The target was the putative tyrosine-protein phosphatase OCA1 from Pucciniales.

Target sequence: MDQLNQQNRSGSKLVPPPNFGFVETDLYRSGEPSELSFRFIGSLKLRSLLWLAPRKPSDKFEEFLKVGGVVLHDLGIRHAASLDAVTEQSVTQALNLILNPSVYPLMIMCAGGSHRTGTVVGCLRKLQGWNLASIFEEYRRYAGAQHHIMNEQCEFNFLKHFLKKRKEKKV

Starting minibinder sequence: SDDEEEERNFIRSVILMIKLYANIDELKEDDDLLEEFFDIIEAFIDGDDLEDIVDRLENLLEKVERRRRR

Predicted structure:
């Protein structure tokens, strides 16, 4: 009992932020953390954080980043005239940062860590020469519960259609 | 320049394909829309003109969004 209580205390346990993942060496992705995840994020020794949500991070998270000396790169929508932070321009700005070694270790983050983050990572993967099936699979991995549904039906209707068409053209 | 415009259209195409994929459940409800999505992706892979690819993807996304409103 006492050891379980000690293991559950926040000071001794590292709790990843929502949707946490590795993109590459020293390149991470996630949704916005609560305070429970601040120690985990601190352990990554980030130099920079790329913020894609259309709002500012929470006050507590901004303070955590400032105290830790993490440079915040806020590329979210600053004006509400456009519906979507994920434009070609915003993705190009994000990719320019991601391709700059001096900002590493780097975390890519939006509110949930799935849609805006997944779009930027997907574009990075295409620049790296990934095929679309692999890009969509990585995107789906962080989209939550729909991953299981998409595996059963999307893979049949979408990825298998691609593979079938490519085999037929090869012949 | 032409190279800069092509890079922009390349990135636009990838963004739009991901947006359509995020709406795959709606695409699966209509065989014609799903087939159009596959056709556009094949054209992208084959290296067709990226401005045309972007236009087709935007039109398809609009059709999917209209279907959601119904």
């Amino acid at each position: 009992m006492d050891q379980l209580n000690q293991q559950n205390r926040s000071g001794s346990k590292l709790v990843p932020p929502p949707n946490f993942g590795f993109v590459e060496t020293d390149l991470y992705r996630s949704g916005e953390p609560s305070e429970l995840s601040f120690r985990f994020i601190g352990s990554l020794k980030l130099r920079s954080l790329l913020w894609l949500a259309p709002r500012k991070p929470s006050d507590k998270f901004e303070e955590f980043l400032k105290v830790g000396g993490v440079v915040l790169h806020d590329l979210g929508i600053r004006h509400a005239a456009s519906l979507d932070a994920v434009t070609e321009q915003s993705v190009t700005q994000a990719l320019n940062l991601i391709l700059n070694p001096s900002v590493y270790p780097l975390m890519i983050m939006c509110a949930g860590g799935s849609h805006r983050t997944g779009t930027v990572v997907g574009c990075l993967r295409k620049l790296q020469g990934w095929n679309l099936a692999s890009i969509f699979e990585e995107y789906r991995r962080y989209a939550g519960a729909q991953h299981h549904i998409m595996n059963e039906q999307c893979e049949f209707n979408f990825l298998k259609h691609f593979l079938k068409k490519r085999k037929e053209k090869k012949v | 320049s032409d190279d800069e415009e092509e890079e922009r259209n390349f990135i636009r195409s990838v963004i739009l394909m991901i947006k359509l994929y995020a709406n795959i459940d709606e695409l699966k409800e209509d065989d014609d829309l799903l087939e159009e999505f596959f056709d556009i992706i094949e054209a992208f892979i084959d290296g067709d003109d990226l401005e045309d690819i972007v236009d087709r993807l935007e039109n398809l996304l609009e059709k999917v969004e209209r279907r959601r409103r119904r």

All structures and binding effects described here came from computation rather than measurement.

The first mutant was K19M+F38W. In the starting binder, K19 on helix 1 formed a salt bridge with target D84, and F38 on helix 2 packed against target F158 and H161. This variant was predicted to bind far less tightly than the starting design, which remained the incumbent. It could not be placed reliably on the target. Methionine cannot form the salt bridge and tryptophan may have been too bulky, but the two effects were not separated.

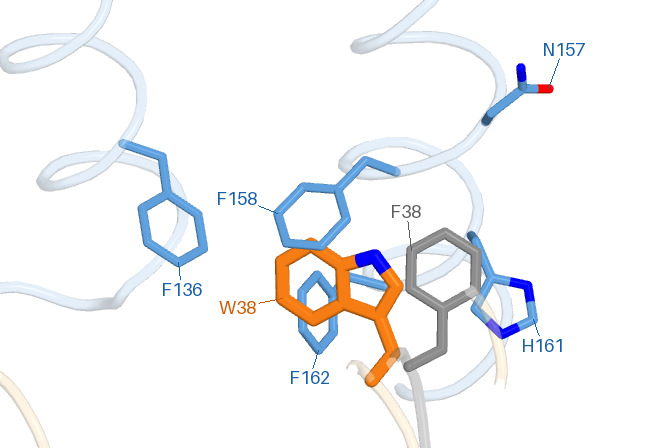
F38W overlaid on the earlier pose near target F158 and H161, with the old side chain gray, the new one orange and target residues blue. Each close-up shows one of several predicted models, with close polar atoms joined by dashes; only those that persist from model to model count as bonds in the text.

In R8D+D46S, binder R8 had rested against target E88, while D46 had no stable partner. The computed effect on binding was strongly detrimental, and no dependable binding geometry emerged. An aspartate beside E88 would bring two negative charges together, a plausible cause, although D46S may also have contributed.

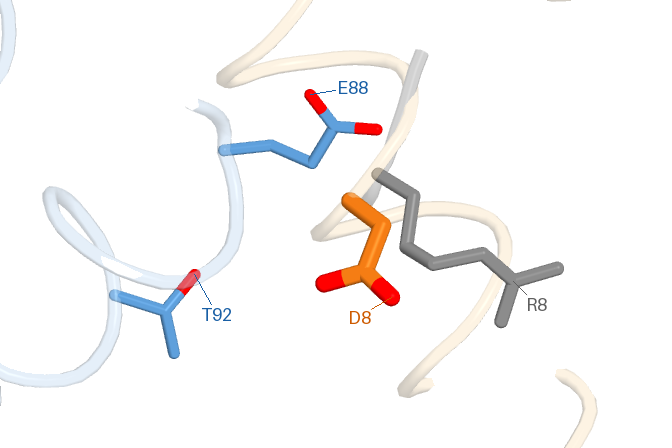
R8D with target E88 and T92.

I45E replaced a helix 2 isoleucine that only grazed target L132. Per the model, it greatly boosted affinity, and this mutant became the incumbent. E45 itself made only light contact with target K126 and L132, but the binder shifted. Its Y21 and I24 gained packing on target F156 and L159, respectively, and its K28 formed a salt bridge with target E155, while F44 lost target L132. A carboxylate near K126 was chemically reasonable, though the benefit may have come largely from the repositioning.

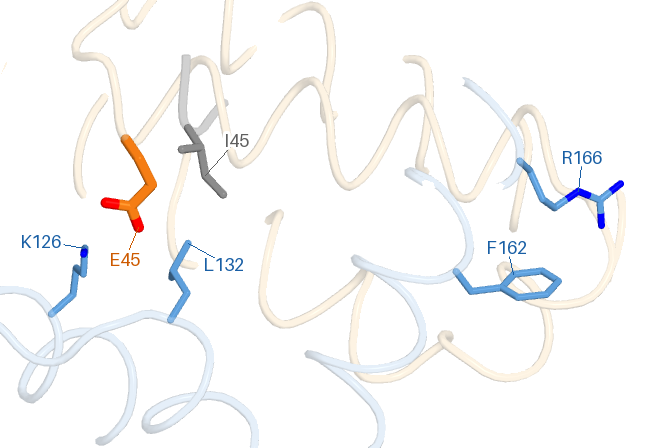
I45E with target K126, L132, F162 and R166.

F10Q+K28F altered two helix 1 residues. F10 had packed against target K126 and L127, and K28 had paired with target E155 and leaned on L159. In the prediction, these mutations seemed to diminish affinity severely, leaving the binder without a well-defined position. Losing either a hydrophobic contact or a charge pair could have been responsible.

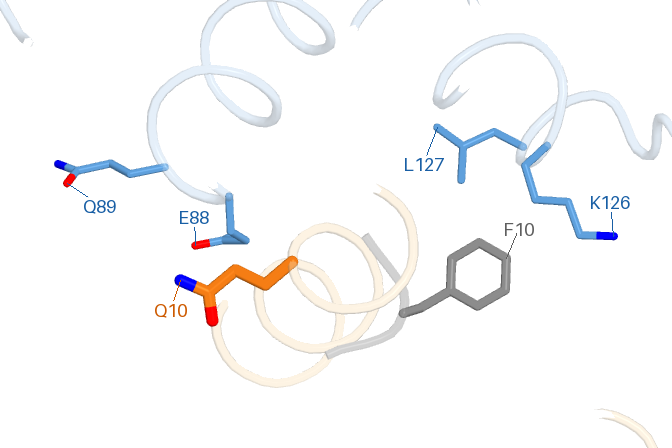
F10Q overlaid on the earlier pose, with target E88, Q89, K126 and L127.

Y21D exchanged a helix 1 aromatic ring that lay against target F136, R140 and F156. Predicted affinity, with the incumbent as reference, decreased sharply. D21 still touched F136 and formed a salt bridge with R140, but the binder moved. Its I18 traded target T119 for F136, A22 lost target Y139, and I24 lost target L159. The new charge pair apparently could not replace the broad packing surface of a ring.

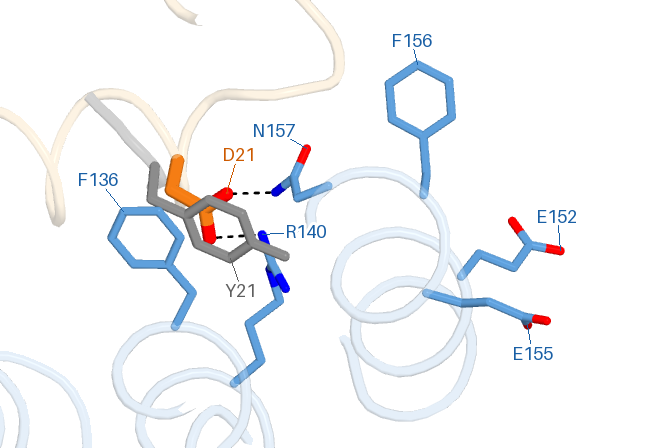
Y21D with target F136, R140 and F156 among its neighbors.

L34I+E35Q changed adjacent helix 2 residues, of which L34 had contacted target L159 and L163, and E35 target K167. This variant was modelled as binding about as tightly as the incumbent and was not retained. I34 packed on target F158 instead, and Q35 brushed target R166. Binder I24 and F38 lost contact with target L159 and K160, respectively. One hydrophobic contact may simply have stood in for others.

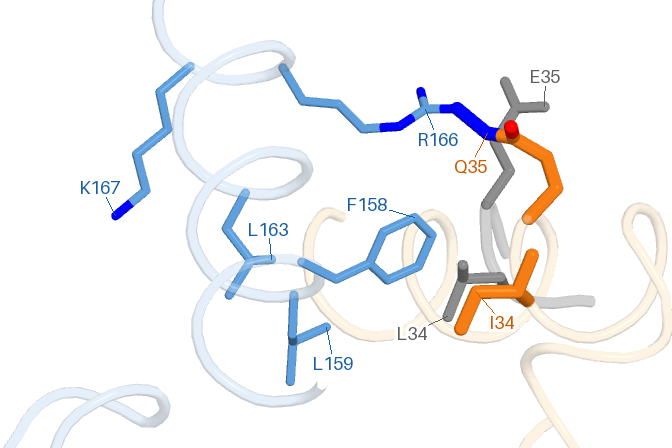
L34I+E35Q with target F158, L159, L163, R166 and K167.

Y21F+R67K removed the hydroxyl from the ring that touched target F136, R140 and F156, and replaced a helix 3 arginine with no lasting target contact. The predicted effect on binding was favorable, and both mutations were carried forward. F21 packed against target F136, Y139 and R140, while K67 remained unengaged. Binder F38 exchanged target F156 for F162, D39 replaced D31 as a salt-bridge partner of target R166, and K28 left target L159. A less polar ring among aromatic neighbors was the likelier source of the gain, although Y21F was not tested alone.

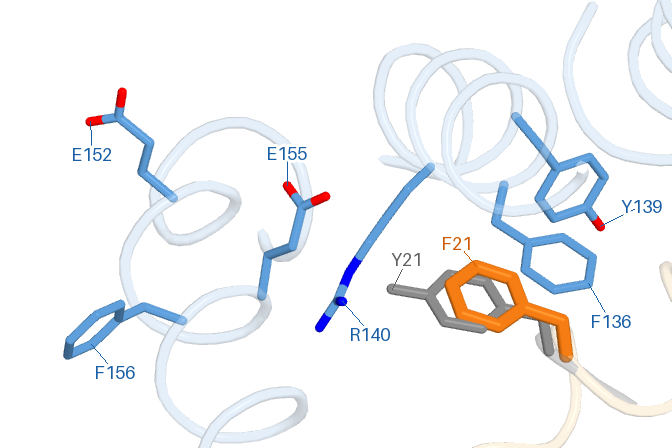
Y21F with target F136, Y139, R140 and nearby residues.

K19Y+A22G+F37I affected the binder's salt bridge to target D84, the packing of A22 on target Y139, and that of F37 on target F136. According to the model, the combination lowered affinity greatly. Y19 lay against target L83, G22 only skimmed Y139 and R140, and I37 made no stable contact. Binder F21 also lost Y139 and F10 lost target L127, though I18 gained target I135. Each mutation weakened or removed an interaction, and glycine tends to destabilize helices, so no single cause could be assigned.

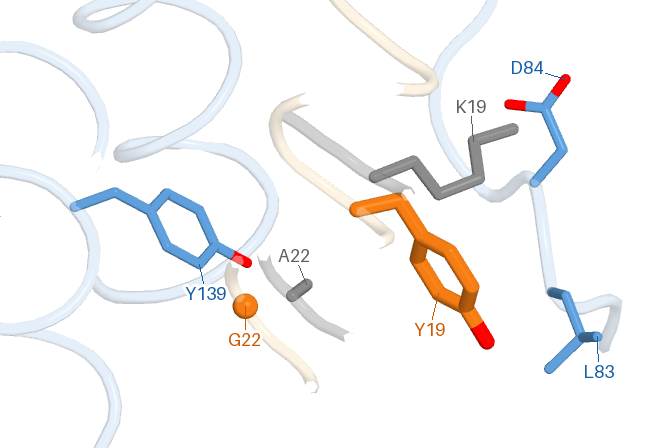
K19Y+A22G with target L83, D84 and Y139.

F21D replaced the binder ring that now rested on target F136, Y139 and R140. It appeared to reduce computed affinity by a wide margin. D21 kept contact with F136 and made both a salt bridge and a backbone hydrogen bond with R140. The binder shifted, gaining a bridge from its R12 to target E88, but its A22, E35 and F38 lost target Y139, R166 and F162, respectively. As with Y21D, added polar bonds seemed a poor exchange for aromatic packing.

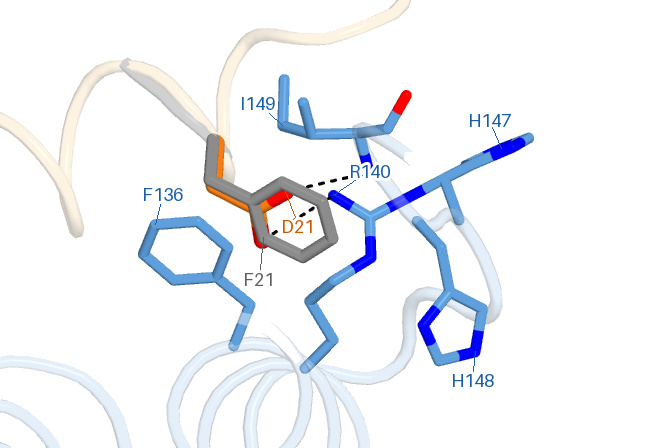
F21D with target F136, R140 and H147 to I149, the old binder overlaid on the new pose.

E35Q was next made alone, at a point when binder E35 formed a salt bridge with target R166. Predicted affinity was maintained, and the incumbent stayed. Q35 had no regular partner, which suggested that the bridge had been worth little, as is common for charge pairs exposed to water.

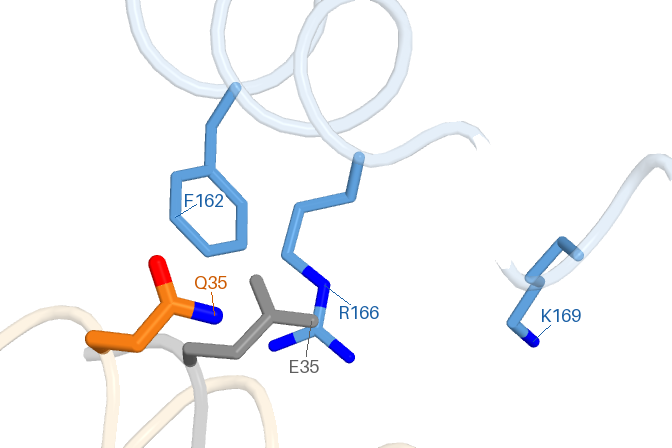
E35Q with target F162, R166 and K169.

In F10L+K28N+I41Q, binder F10 had packed on target K126 and L127, K28 no longer had a stable contact, and I41 on helix 2 had packed on target L132 and F136. This variant was predicted to bind more tightly than the incumbent and replaced it. L10 kept K126, N28 hydrogen-bonded to target N157, and Q41 retained both contacts of the isoleucine. The binder shifted so that its I24 reached target C154, F38 moved from target F162 to H161, and D39 paired with target K165. Contacts from I18 to target G122 and from E35 to target R166 were lost. Adding a hydrogen bond while preserving most packing may have helped, but the credit belonged to the three mutations jointly.

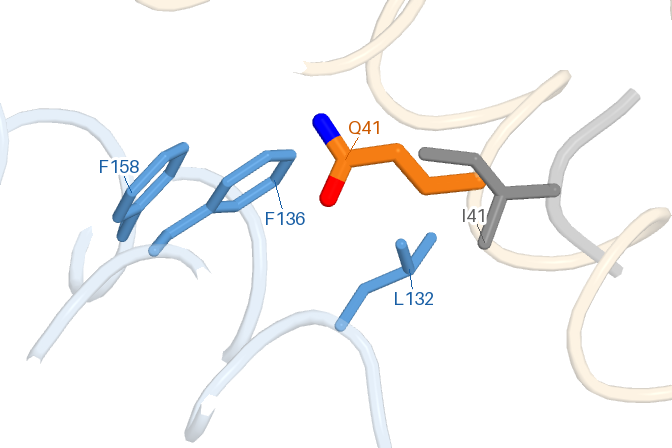
I41Q with target L132, F136 and F158.

V14A+F21Y+F38M altered three of the binder's packing residues. V14 had touched target C123 and K126, F21 target F136, Y139, R140 and F158, and F38 target F158 and H161. The modelled effect on binding was highly unfavorable. A14 kept both partners with a smaller side chain, Y21 kept F136 and Y139 and hydrogen-bonded to R140, and M38 kept only H161. Binder I18 regained target G122, and K19 bonded to the backbone of target V86. Thinner hydrophobic packing probably outweighed these additions, particularly as both positions 21 and 38 had lost F158.

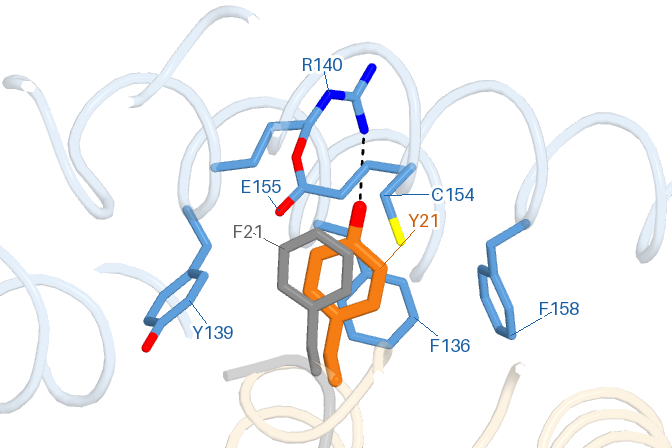
F21Y with target F136, Y139, R140, F158 and their neighbors.

E35Q was then applied to the current incumbent, in which binder E35 sat near the like charge of target E168. By the model's estimate, it did not appreciably alter affinity, and it was not kept. Q35 made only glancing contact with target H161. Relieving a possible repulsion thus mattered as little as removing the earlier salt bridge, consistent with a peripheral position.

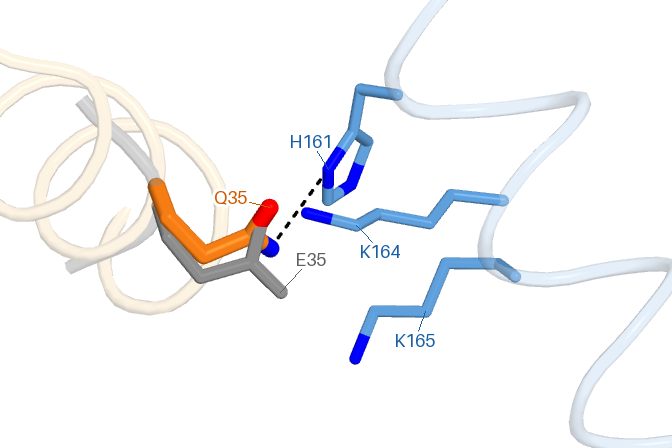
E35Q with target H161, K164 and K165.

M17N+I18F+F38L replaced binder residues that packed on target L132 and F136, on T119 and Y139, and on F158 and H161, respectively. The mutations seemed to weaken predicted binding drastically, and the model found no convincing complex. Asparagine may have been too polar, phenylalanine too large for the space beside T119, or leucine too small to replace a ring. Their contributions could not be distinguished.

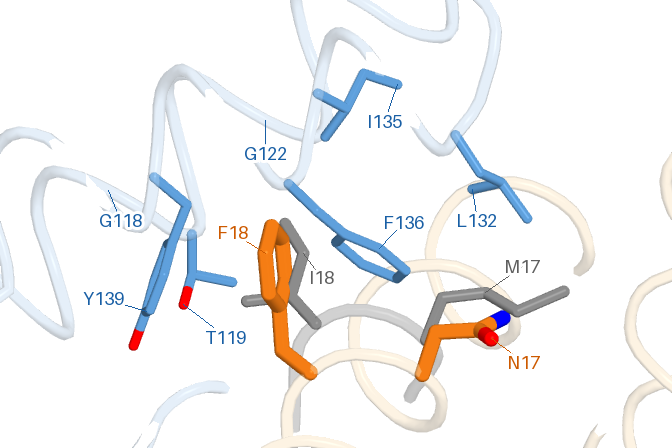
M17N+I18F with target T119, L132, F136, Y139 and surrounding residues.

F37I, on its own, exchanged a helix 2 ring that packed against target F136. Relative to the incumbent, computed affinity fell steeply. I37 had no persistent target contact, and the binder adopted a different pose. The shorter, branched side chain probably could not reach F136, and it may also have altered packing between the binder's helices. This mutation might likewise have contributed to the loss predicted for K19Y+A22G+F37I.

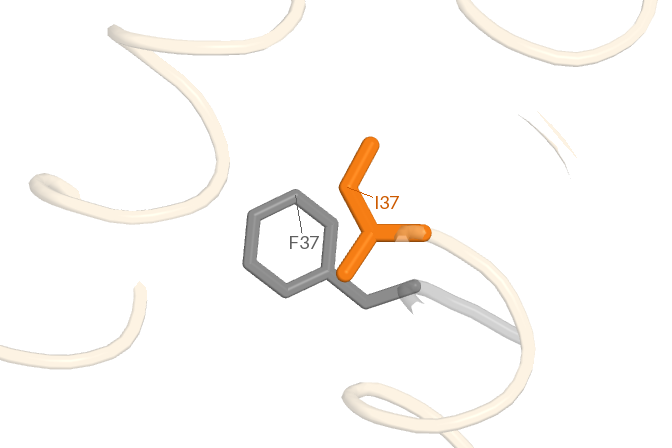
F37I, with the old binder overlaid on the new pose and no target residue close enough to be drawn.

The best design overall was therefore the incumbent established by F10L+K28N+I41Q, which also carried I45E, Y21F and R67K. It was predicted to bind far better than the starting design, with a confidently modelled interface.

Final sequence: SDDEEEERNLIRSVILMIKLFANIDELNEDDDLLEEFFDIQEAFEDGDDLEDIVDRLENLLEKVERKRRR

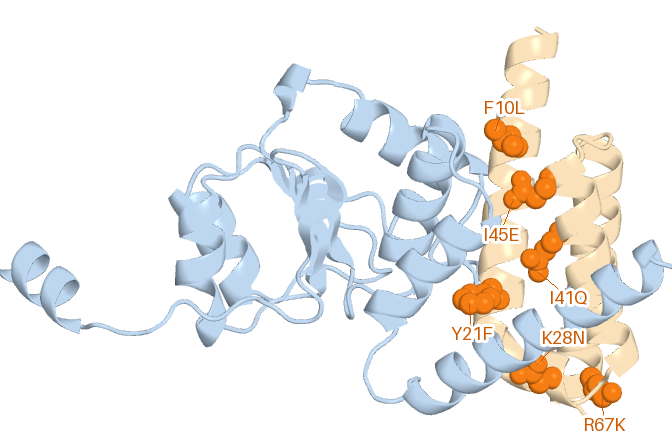
The final complex, with the target pale blue, the binder pale orange and side chains that differ from the start as orange spheres.

The predictions favored a hydrophobic interface built on binder helices 1 and 2. Binder I11, V14, I15, M17 and I18 covered a target surface that included V91, T119, C123, L132 and Y139, and A22 added close packing on Y139. The clearest preferences were for aromatic rings at binder positions 21 and 37, both against target F136. F38, on target F158 and H161, also appeared worth keeping, although it was only ever changed alongside other residues.

Around this core, the favored design placed complementary polar groups. Binder R8 and R12 lay beside target E88, K19 paired with D84, N28 bonded to N157, and D39 and E42 paired with K165 and K169. Binder E45, from the only single mutation with a predicted benefit, ultimately formed a salt bridge with target K126 and a hydrogen bond to the backbone of L132. Position 35 accepted glutamate or glutamine equally. The predictions argued against aspartate at position 21 and isoleucine at position 37. Less directly, since the evidence came from combined mutations, they disfavored an acid beside target E88, removal of binder K19, and changes to the size or polarity of the central packing residues.